User: The target is ribonuclease P protein component 4 from Caldisphaera.

Target sequence: MKRNKLKKRSKEAKLEDLVIERIEILSNISRIETIHGNYDYSRKLNELIFRLSLKNKVKIPVNIKRSICKNCHVTLIPGVTSTIRVKSQGKFHYLTIKCKECGYIKRIPFHKDNKRY

Starting binder sequence: EEQVELVAEYDENPLPGKLTIRRESDNTIVFDFPDGSQLRITYDGNYWIIDGFPIPPDADGTLTIIIEDDNGNTIEVTIRKKQ

Folding the sequences together gives this model.
């Protein structure tokens, strides 16, 4: 019983590692293609990443997931396909990431007084 | 380990009294706002870390941030790794 659980866990970990490695390779290619202006190819590569994640039930690494536009799926490269802004409105401050290709905006709030339990 | 020295570059006309841009240490840039709020920016070798939030790496190892005040006035700050 315990040996079979260890074998299953080891095999599942090896499969997960292989899928994550493939996702990382595709993400790197997508980033390079985006820098070169090949946005349609970038989107196709990122859509393949989503399909690999769903098919194999493997979570996309968060740093890769955050690099993909939620609306149009282009790779978000600051200064190329995205703009990073900080808006200050009194005591409310937020970081915005805007996709220049489709206009989607992600907002991340920050402020010093948010330590209330 | 991640001993990266950061430099912040911006226009000659900053927004004095509305934003202070300073280097707190070799690897930390801080934006200070009038209400005492702070935004900390570091680089961990793979990602820009902005107030604890990882931001995906850019193409040339720089990070450009546009800061906008209540009146729509903006300043563009470019943070890069010093060579």
């Amino acid at each position: 019983m315990k040996r079979n659980k260890l074998k299953k866990r080891s095999k599942e970990a090896k499969l997960e590692d292989l899928v994550i490695e493939r996702i990382e390779i595709l993400s790197n290619i997508s980033r390079i293609e985006t820098i070169h202006g090949n946005y349609d190819y970038s989107r196709k590569l990122n859509e393949l990443i989503f399909r690999l994640s769903l098919k194999n039930k493997v979570k996309i690494p968060v740093n890769i997931k955050r690099s993909i536009c939620k609306n149009c799926h282009v790779t978000l490269i600051p200064g190329v396909t995205s703009t990073i802004r900080v808006k200050s409105q009194g005591k409310f401050h937020y970081l915005t990431i805007k996709c220049k290709e489709c206009g989607y905006i992600k907002r991340i709030p920050f402020h010093k007084d948010n330590k209330r339990y | 380990e991640e001993q990266v020295e950061l430099v912040a570059e911006y226009d000659e006309n900053p927004l004095p009294g509305k934003l202070t841009i300073r280097r707190e240490s070799d690897n930390t840039i801080v934006f200070d706002f009038p209400d005492g709020s702070q935004l900390r920016i570091t680089y961990d070798g793979n990602y820009w870390i902005i107030d604890g939030f990882p931001i995906p790496p850019d193409a040339d190892g720089t990070l450009t941030i546009i800061i906008e005040d209540d009146n729509g006035n903006t300043i563009e700050v470019t943070i890069r790794k010093k060579q």

Expert: Every structure and binding effect discussed here is inferred by computation rather than measured.

User: What do D35A, S37E, L39G and E68W do to the starting binder?

Expert: Predicted affinity falls sharply, and the starting design remains the incumbent. In that design, binder Asp35 and Ser37 hydrogen-bond to target His93, binder Leu39 rests against target Phe110, and binder Glu68 forms a salt bridge with target Arg85. The variant cannot be placed reliably, so which change matters most is unknown.

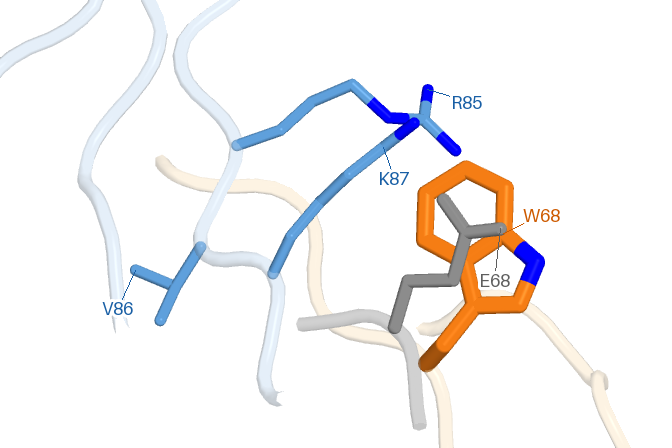
E68W laid onto the earlier pose near target Arg85, Val86 and Lys87, with the old side chain gray, the new one orange and target residues blue. These views use one predicted model apiece and draw its polar contacts as dashes; the discussion ignores those that don't recur across predictions.

User: How about D35T, in a loop, with P54E in strand 6?

Expert: This step lowers predicted affinity and is dropped. Binder Thr35 keeps the hydrogen bond to target His93 and reaches Lys91. Binder Glu54, however, gives up proline's contact with target Arg66 and only grazes Asn63, while binder Phe33 loses target Ser88. Looser packing may be responsible, though neither substitution is tested alone.

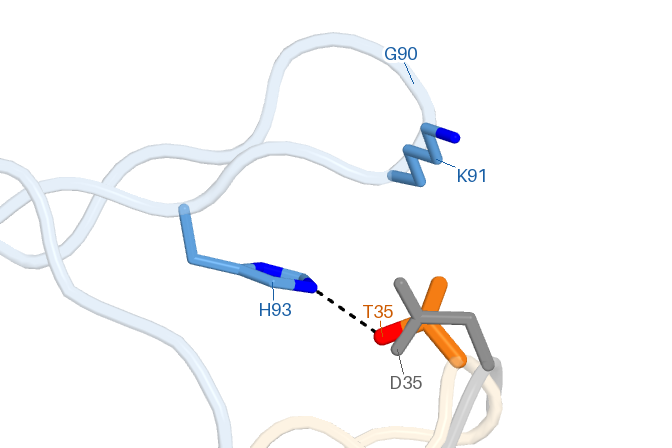
D35T beside target Gly90, Lys91 and His93.

User: What follows from Q38V in strand 4 and E68D in strand 7?

Expert: Predicted affinity holds level, so the incumbent stays. Binder position 38 hardly meets target Phe110 with either side chain. Binder Asp68 preserves the backbone hydrogen bonds to target Val86 and Ser88 and forms salt bridges with both Arg85 and Lys87, suggesting that a shorter acid also suits this basic patch.

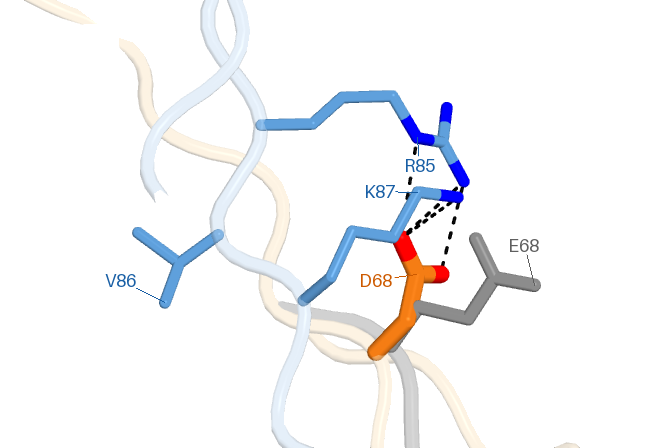
E68D beside target Arg85, Val86 and Lys87.

User: And F53Y with I55F, both in strand 6?

Expert: Predicted affinity rises, and both substitutions carry forward. Binder Phe53 contacts target Ile108, whereas Tyr53 also reaches Arg66, Ile97 and Lys106. Binder Phe55 keeps isoleucine's contact with target Ile84 and adds Pro78 and Ile97. The pair plausibly fills this nonpolar surface better, with tyrosine's hydroxyl suited to its charged rim.

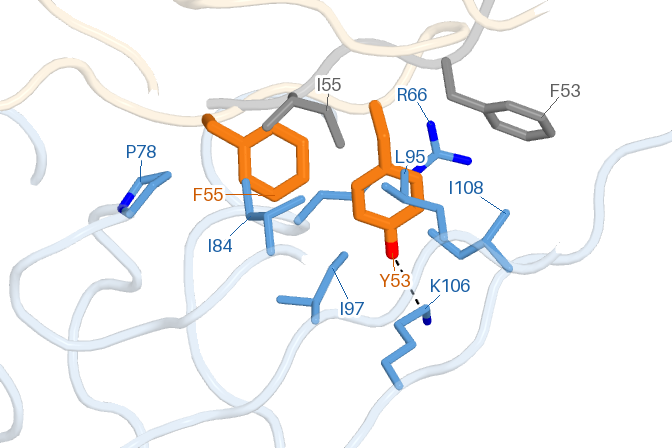
F53Y and I55F among target Arg66, Pro78, Ile84, Ile97, Lys106 and Ile108.

User: The next step combines S37T, Q38I, I50V and A59S. How does it compare?

Expert: There is little change in predicted affinity, and none is kept. Binder Thr37 stays against target His93 and Phe110 but lacks the incumbent serine's hydrogen bond to the target Lys112 backbone. In strand 5, the smaller binder Val50 keeps target Leu95 and loses Ile84. Binder positions 38 and 59 remain peripheral.

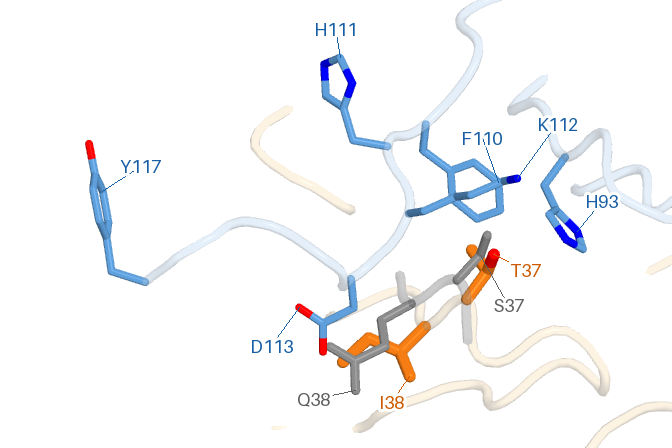
S37T and Q38I near target His93, Phe110 and Lys112.

User: What happens with D44G, I65L, E68R and D69A?

Expert: A large fall in predicted affinity rules them out. Binder Arg68 retains the backbone bonds but puts a positive charge beside target Arg85, where glutamate makes a salt bridge. Binder Leu65 still meets target Ile84, and the replaced aspartates have little contact to lose. Repulsion is the likeliest explanation, although this step does not isolate it.

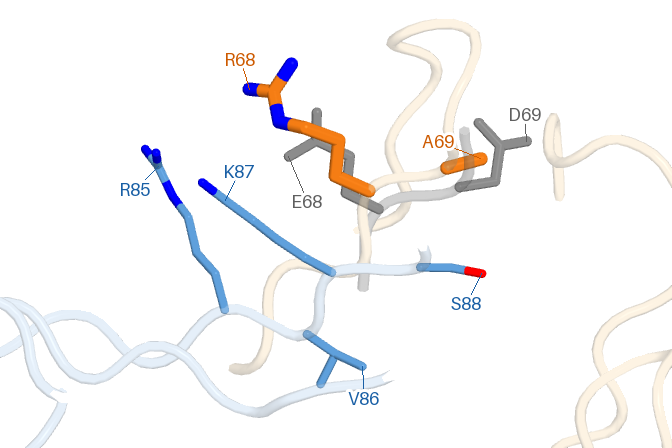
E68R and D69A alongside target Arg85, Val86, Lys87 and Ser88.

User: What about S37A with the loop substitutions N46F, D51L and D58N?

Expert: Together they raise predicted affinity, giving a new incumbent. Where binder Asp51 only skims target Phe110, Leu51 nestles against target Leu95, Ile108 and Phe110, and its backbone hydrogen-bonds to target Tyr117. Binder Phe46 gains target Arg31, and binder Asn58 settles against target Ile77. Binder Ala37 keeps its packing without serine's hydrogen bond. Covering nonpolar surface with leucine instead of a charge probably helps, but the credit belongs to the group.

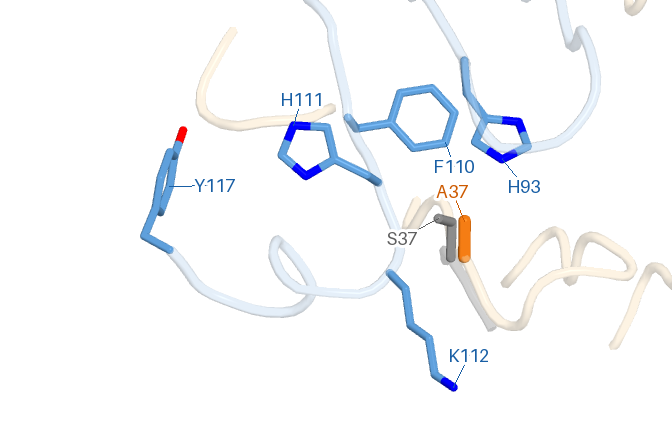
S37A beside target His93, Phe110, His111 and Lys112.

User: Suppose A37S and F55I restore those starting residues.

Expert: Predicted affinity falls, so Ala37 and Phe55 stay in the binder. Ser37 hydrogen-bonds to target His93 and the Lys112 backbone, while binder Ile55 holds target Pro78 and Ile84 but no longer reaches Ile97. The ring's wider reach may be worth more than the recovered hydrogen bonds.

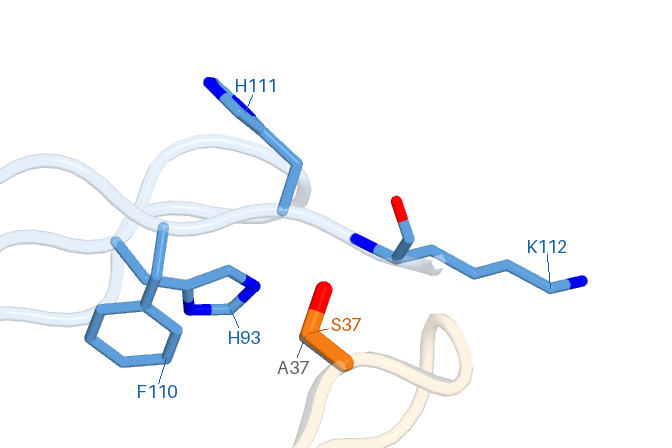
A37S beside target His93, Phe110, His111 and Lys112.

User: How do D35H, G52Y, P54Q and E68S fare?

Expert: Predicted affinity falls steeply, and the incumbent stands. The substitutions alter binder Asp35, which bonds to target His93, binder Gly52 and Pro54, which both meet target Arg66, and the acid paired with target Arg85. No dependable bound arrangement emerges, so contacts cannot apportion the loss.

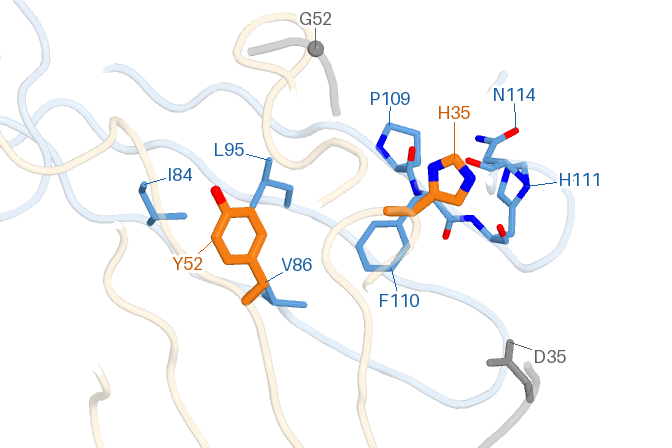
D35H and G52Y laid onto the earlier pose, with target Ile84, Val86, Leu95 and Phe110.

User: What is the effect of L63F and D69R in strand 7?

Expert: Predicted affinity is essentially unchanged, and neither is adopted. Binder Phe63 adds target Ile84 to leucine's contact with Pro78. Binder Arg69 has no lasting partner, where aspartate only brushes target Ser88, and binder Asp70 loses its backbone bond to that serine. Small gains and losses may cancel.

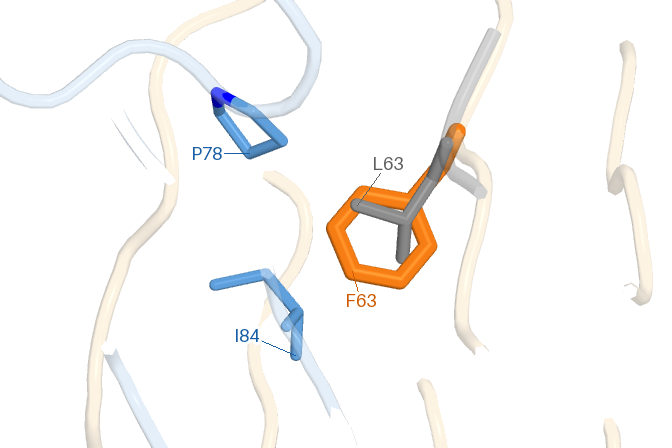
L63F beside target Pro78 and Ile84.

User: And N58I together with I66D?

Expert: The pair lowers predicted affinity and is set aside. In strand 7, binder Asp66 keeps the backbone bonds to target Ile84 and Val86 and gains a salt bridge with Arg85, but binder Glu68 loses its own bridge to that arginine. The acids may compete for one partner. Binder Ile58 also sits more loosely on target Ile77, and binder Phe46 loses target Arg31.

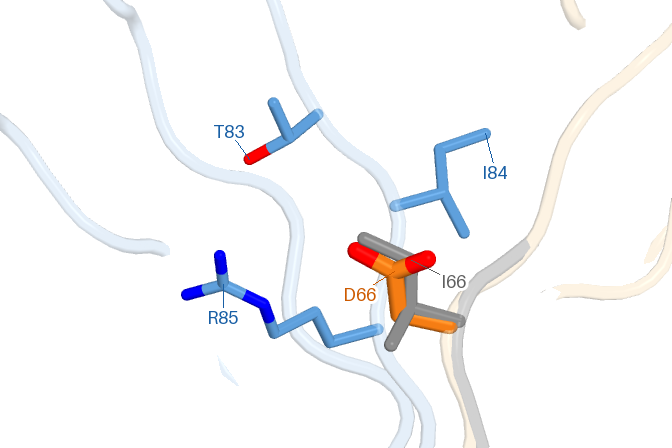
I66D beside target Thr83, Ile84 and Arg85.

User: What comes of D35N, G36Q, A37Y and L39Y, in and around strand 4?

Expert: Predicted affinity falls a long way, leaving the incumbent in place. Binder Asn35 loses target His93, Tyr37 retains only that histidine, and Tyr39 leaves target Phe110. Binder Gln36 finds no stable partner, and binder Phe33 separates from target Ser88, His93 and Phe110. The added bulk seems to pry this edge of the interface open.

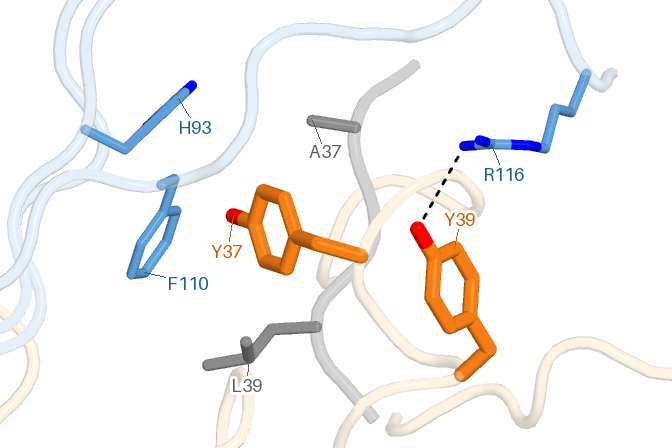
A37Y and L39Y near target His93, Phe110 and Arg116, with the old binder laid onto the new pose.

User: What if the step is D35A with G52Y?

Expert: Predicted affinity falls sharply, and both are discarded. Alanine cannot make binder Asp35's side-chain hydrogen bond to target His93. Tyrosine might distort the loop where binder Gly52's backbone bonds to target Arg66. Without a trustworthy model of the complex, both explanations remain tentative.

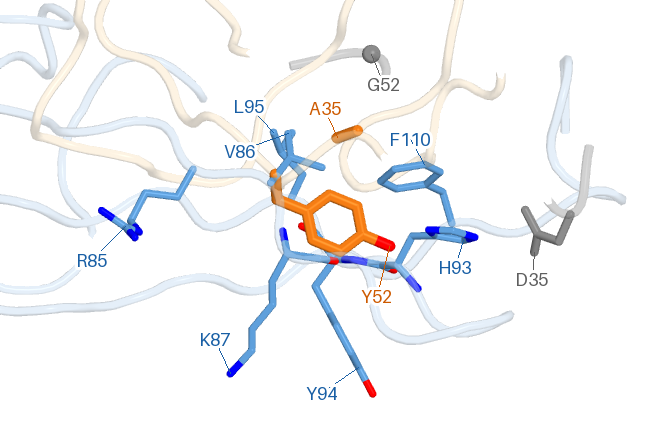
D35A and G52Y laid onto the earlier pose, with target Val86, His93, Leu95 and Phe110.

User: How does P54Q with I67V turn out?

Expert: Predicted affinity rises, making this variant the incumbent. Binder Pro54 lies against target Asn63 and Arg66, while Gln54 concentrates on Asn63, adding a hydrogen bond that proline's side chain cannot form. In strand 7, binder Val67 keeps isoleucine's contact with target Val86. The new bond may outweigh some packing lost elsewhere, though the substitutions' effects cannot be separated.

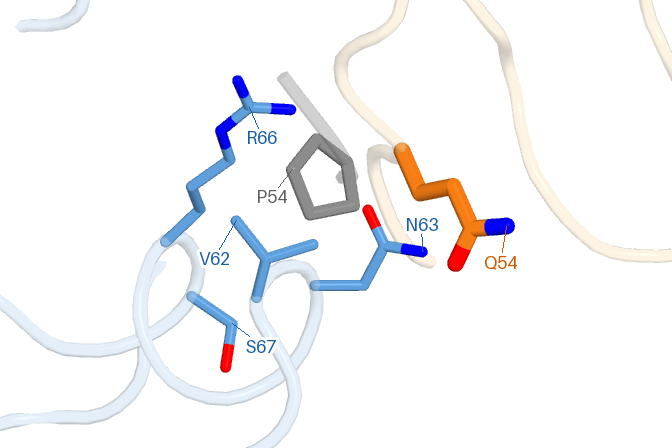
P54Q near target Val62, Asn63, Arg66 and Ser67.

User: What do F33M, A37I, L39N and I66V do?

Expert: They bring a large fall in predicted affinity and are not kept. In strand 3, binder Phe33 spans target Val86, Ser88, His93 and Phe110, but Met33 meets only Val86. The binder shifts, its positions 37 and 39 disengage, and its Asp35 loses target His93. Binder Val66 preserves the backbone pairing, which suggests that the trouble lies around target His93 and Phe110.

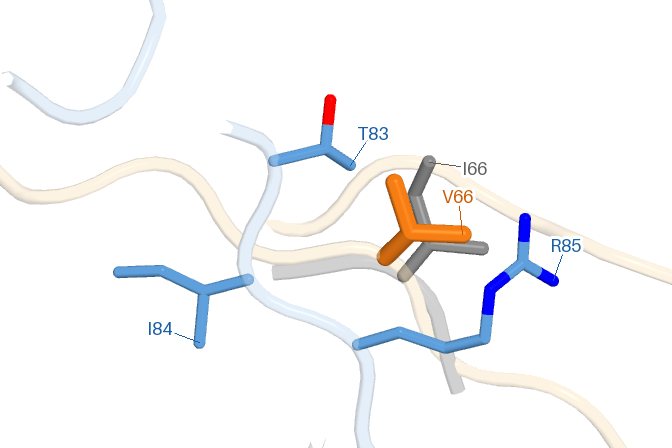
I66V beside target Thr83, Ile84 and Arg85.

User: And F33T with L51I?

Expert: Predicted affinity falls far below that of the incumbent, which stays. Binder Phe33 and Leu51 both lean on target Phe110. Threonine removes the aromatic ring and isoleucine branches closer to the backbone, so either could disturb that cluster. The variant's placement is too uncertain to tell.

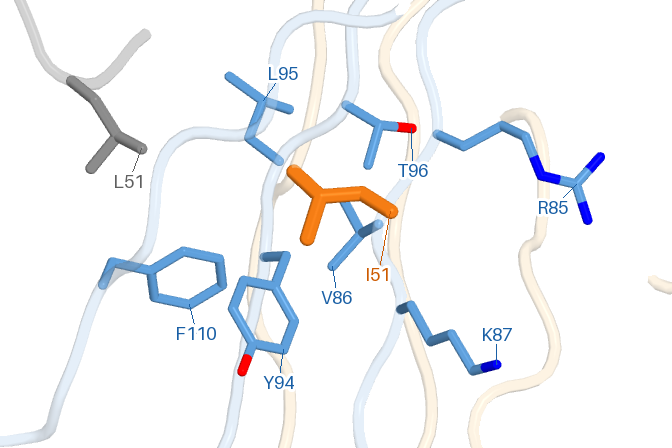
L51I laid onto the earlier pose, with target Val86, Tyr94, Leu95 and Phe110.

User: What results from L15I, F46K, L51D and Q54R?

Expert: Predicted affinity falls heavily, and the step is rejected. Binder Asp51 only brushes the nonpolar target Leu95, Ile108 and Phe110 that leucine covers. Binder Lys46 loses target Arg31, and binder Arg54 touches target Asn63 without glutamine's hydrogen bond. Binder position 15 makes no lasting contact either way. The new charges appear poorly matched to these sites, though their separate costs are unknown.

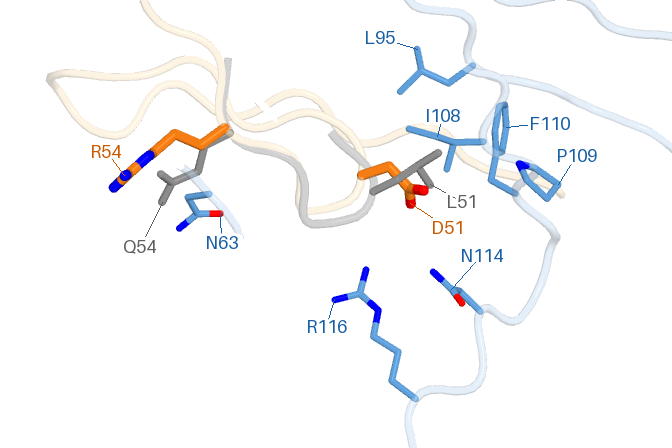
L51D and Q54R with target Asn63, Leu95, Ile108 and Phe110.

User: Which design is best overall?

Expert: It is the incumbent carrying S37A, N46F, D51L, F53Y, P54Q, I55F, D58N and I67V, with predicted affinity far above the start.

Final binder sequence: EEQVELVAEYDENPLPGKLTIRRESDNTIVFDFPDGAQLRITYDGFYWIILGYQFPPNADGTLTIIVEDDNGNTIEVTIRKKQ

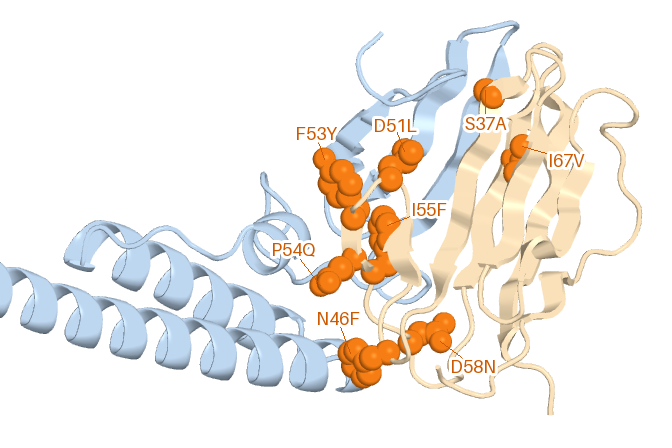
The final complex, with the target pale blue, the binder pale orange and side chains that differ from the start as orange spheres.

User: What does this target want from a binder?

Expert: The predictions favor a paired strand supported by broad nonpolar packing. The backbone of binder residues 66, 68 and 70 pairs with target Ile84, Val86 and Ser88, and an acid at binder position 68 complements target Arg85. Aromatic Phe33, with Leu39 and Leu51, gathers around target Phe110, while binder Asp35 and a small residue at 37 fit against target His93. Binder Tyr53 and Phe55 spread their rings over the surface around target Ile108, Ile84 and Ile97. Binder Phe46 meets target Arg31, and binder Gln54 offers target Asn63 a neutral hydrogen-bonding partner.

Because the substitutions come in groups, the cautions are inferences too. The predictions disfavor removing the ring at binder position 33 or 55, crowding positions 37 and 52, making position 51 charged or 68 positive, and adding a competing acid at 66.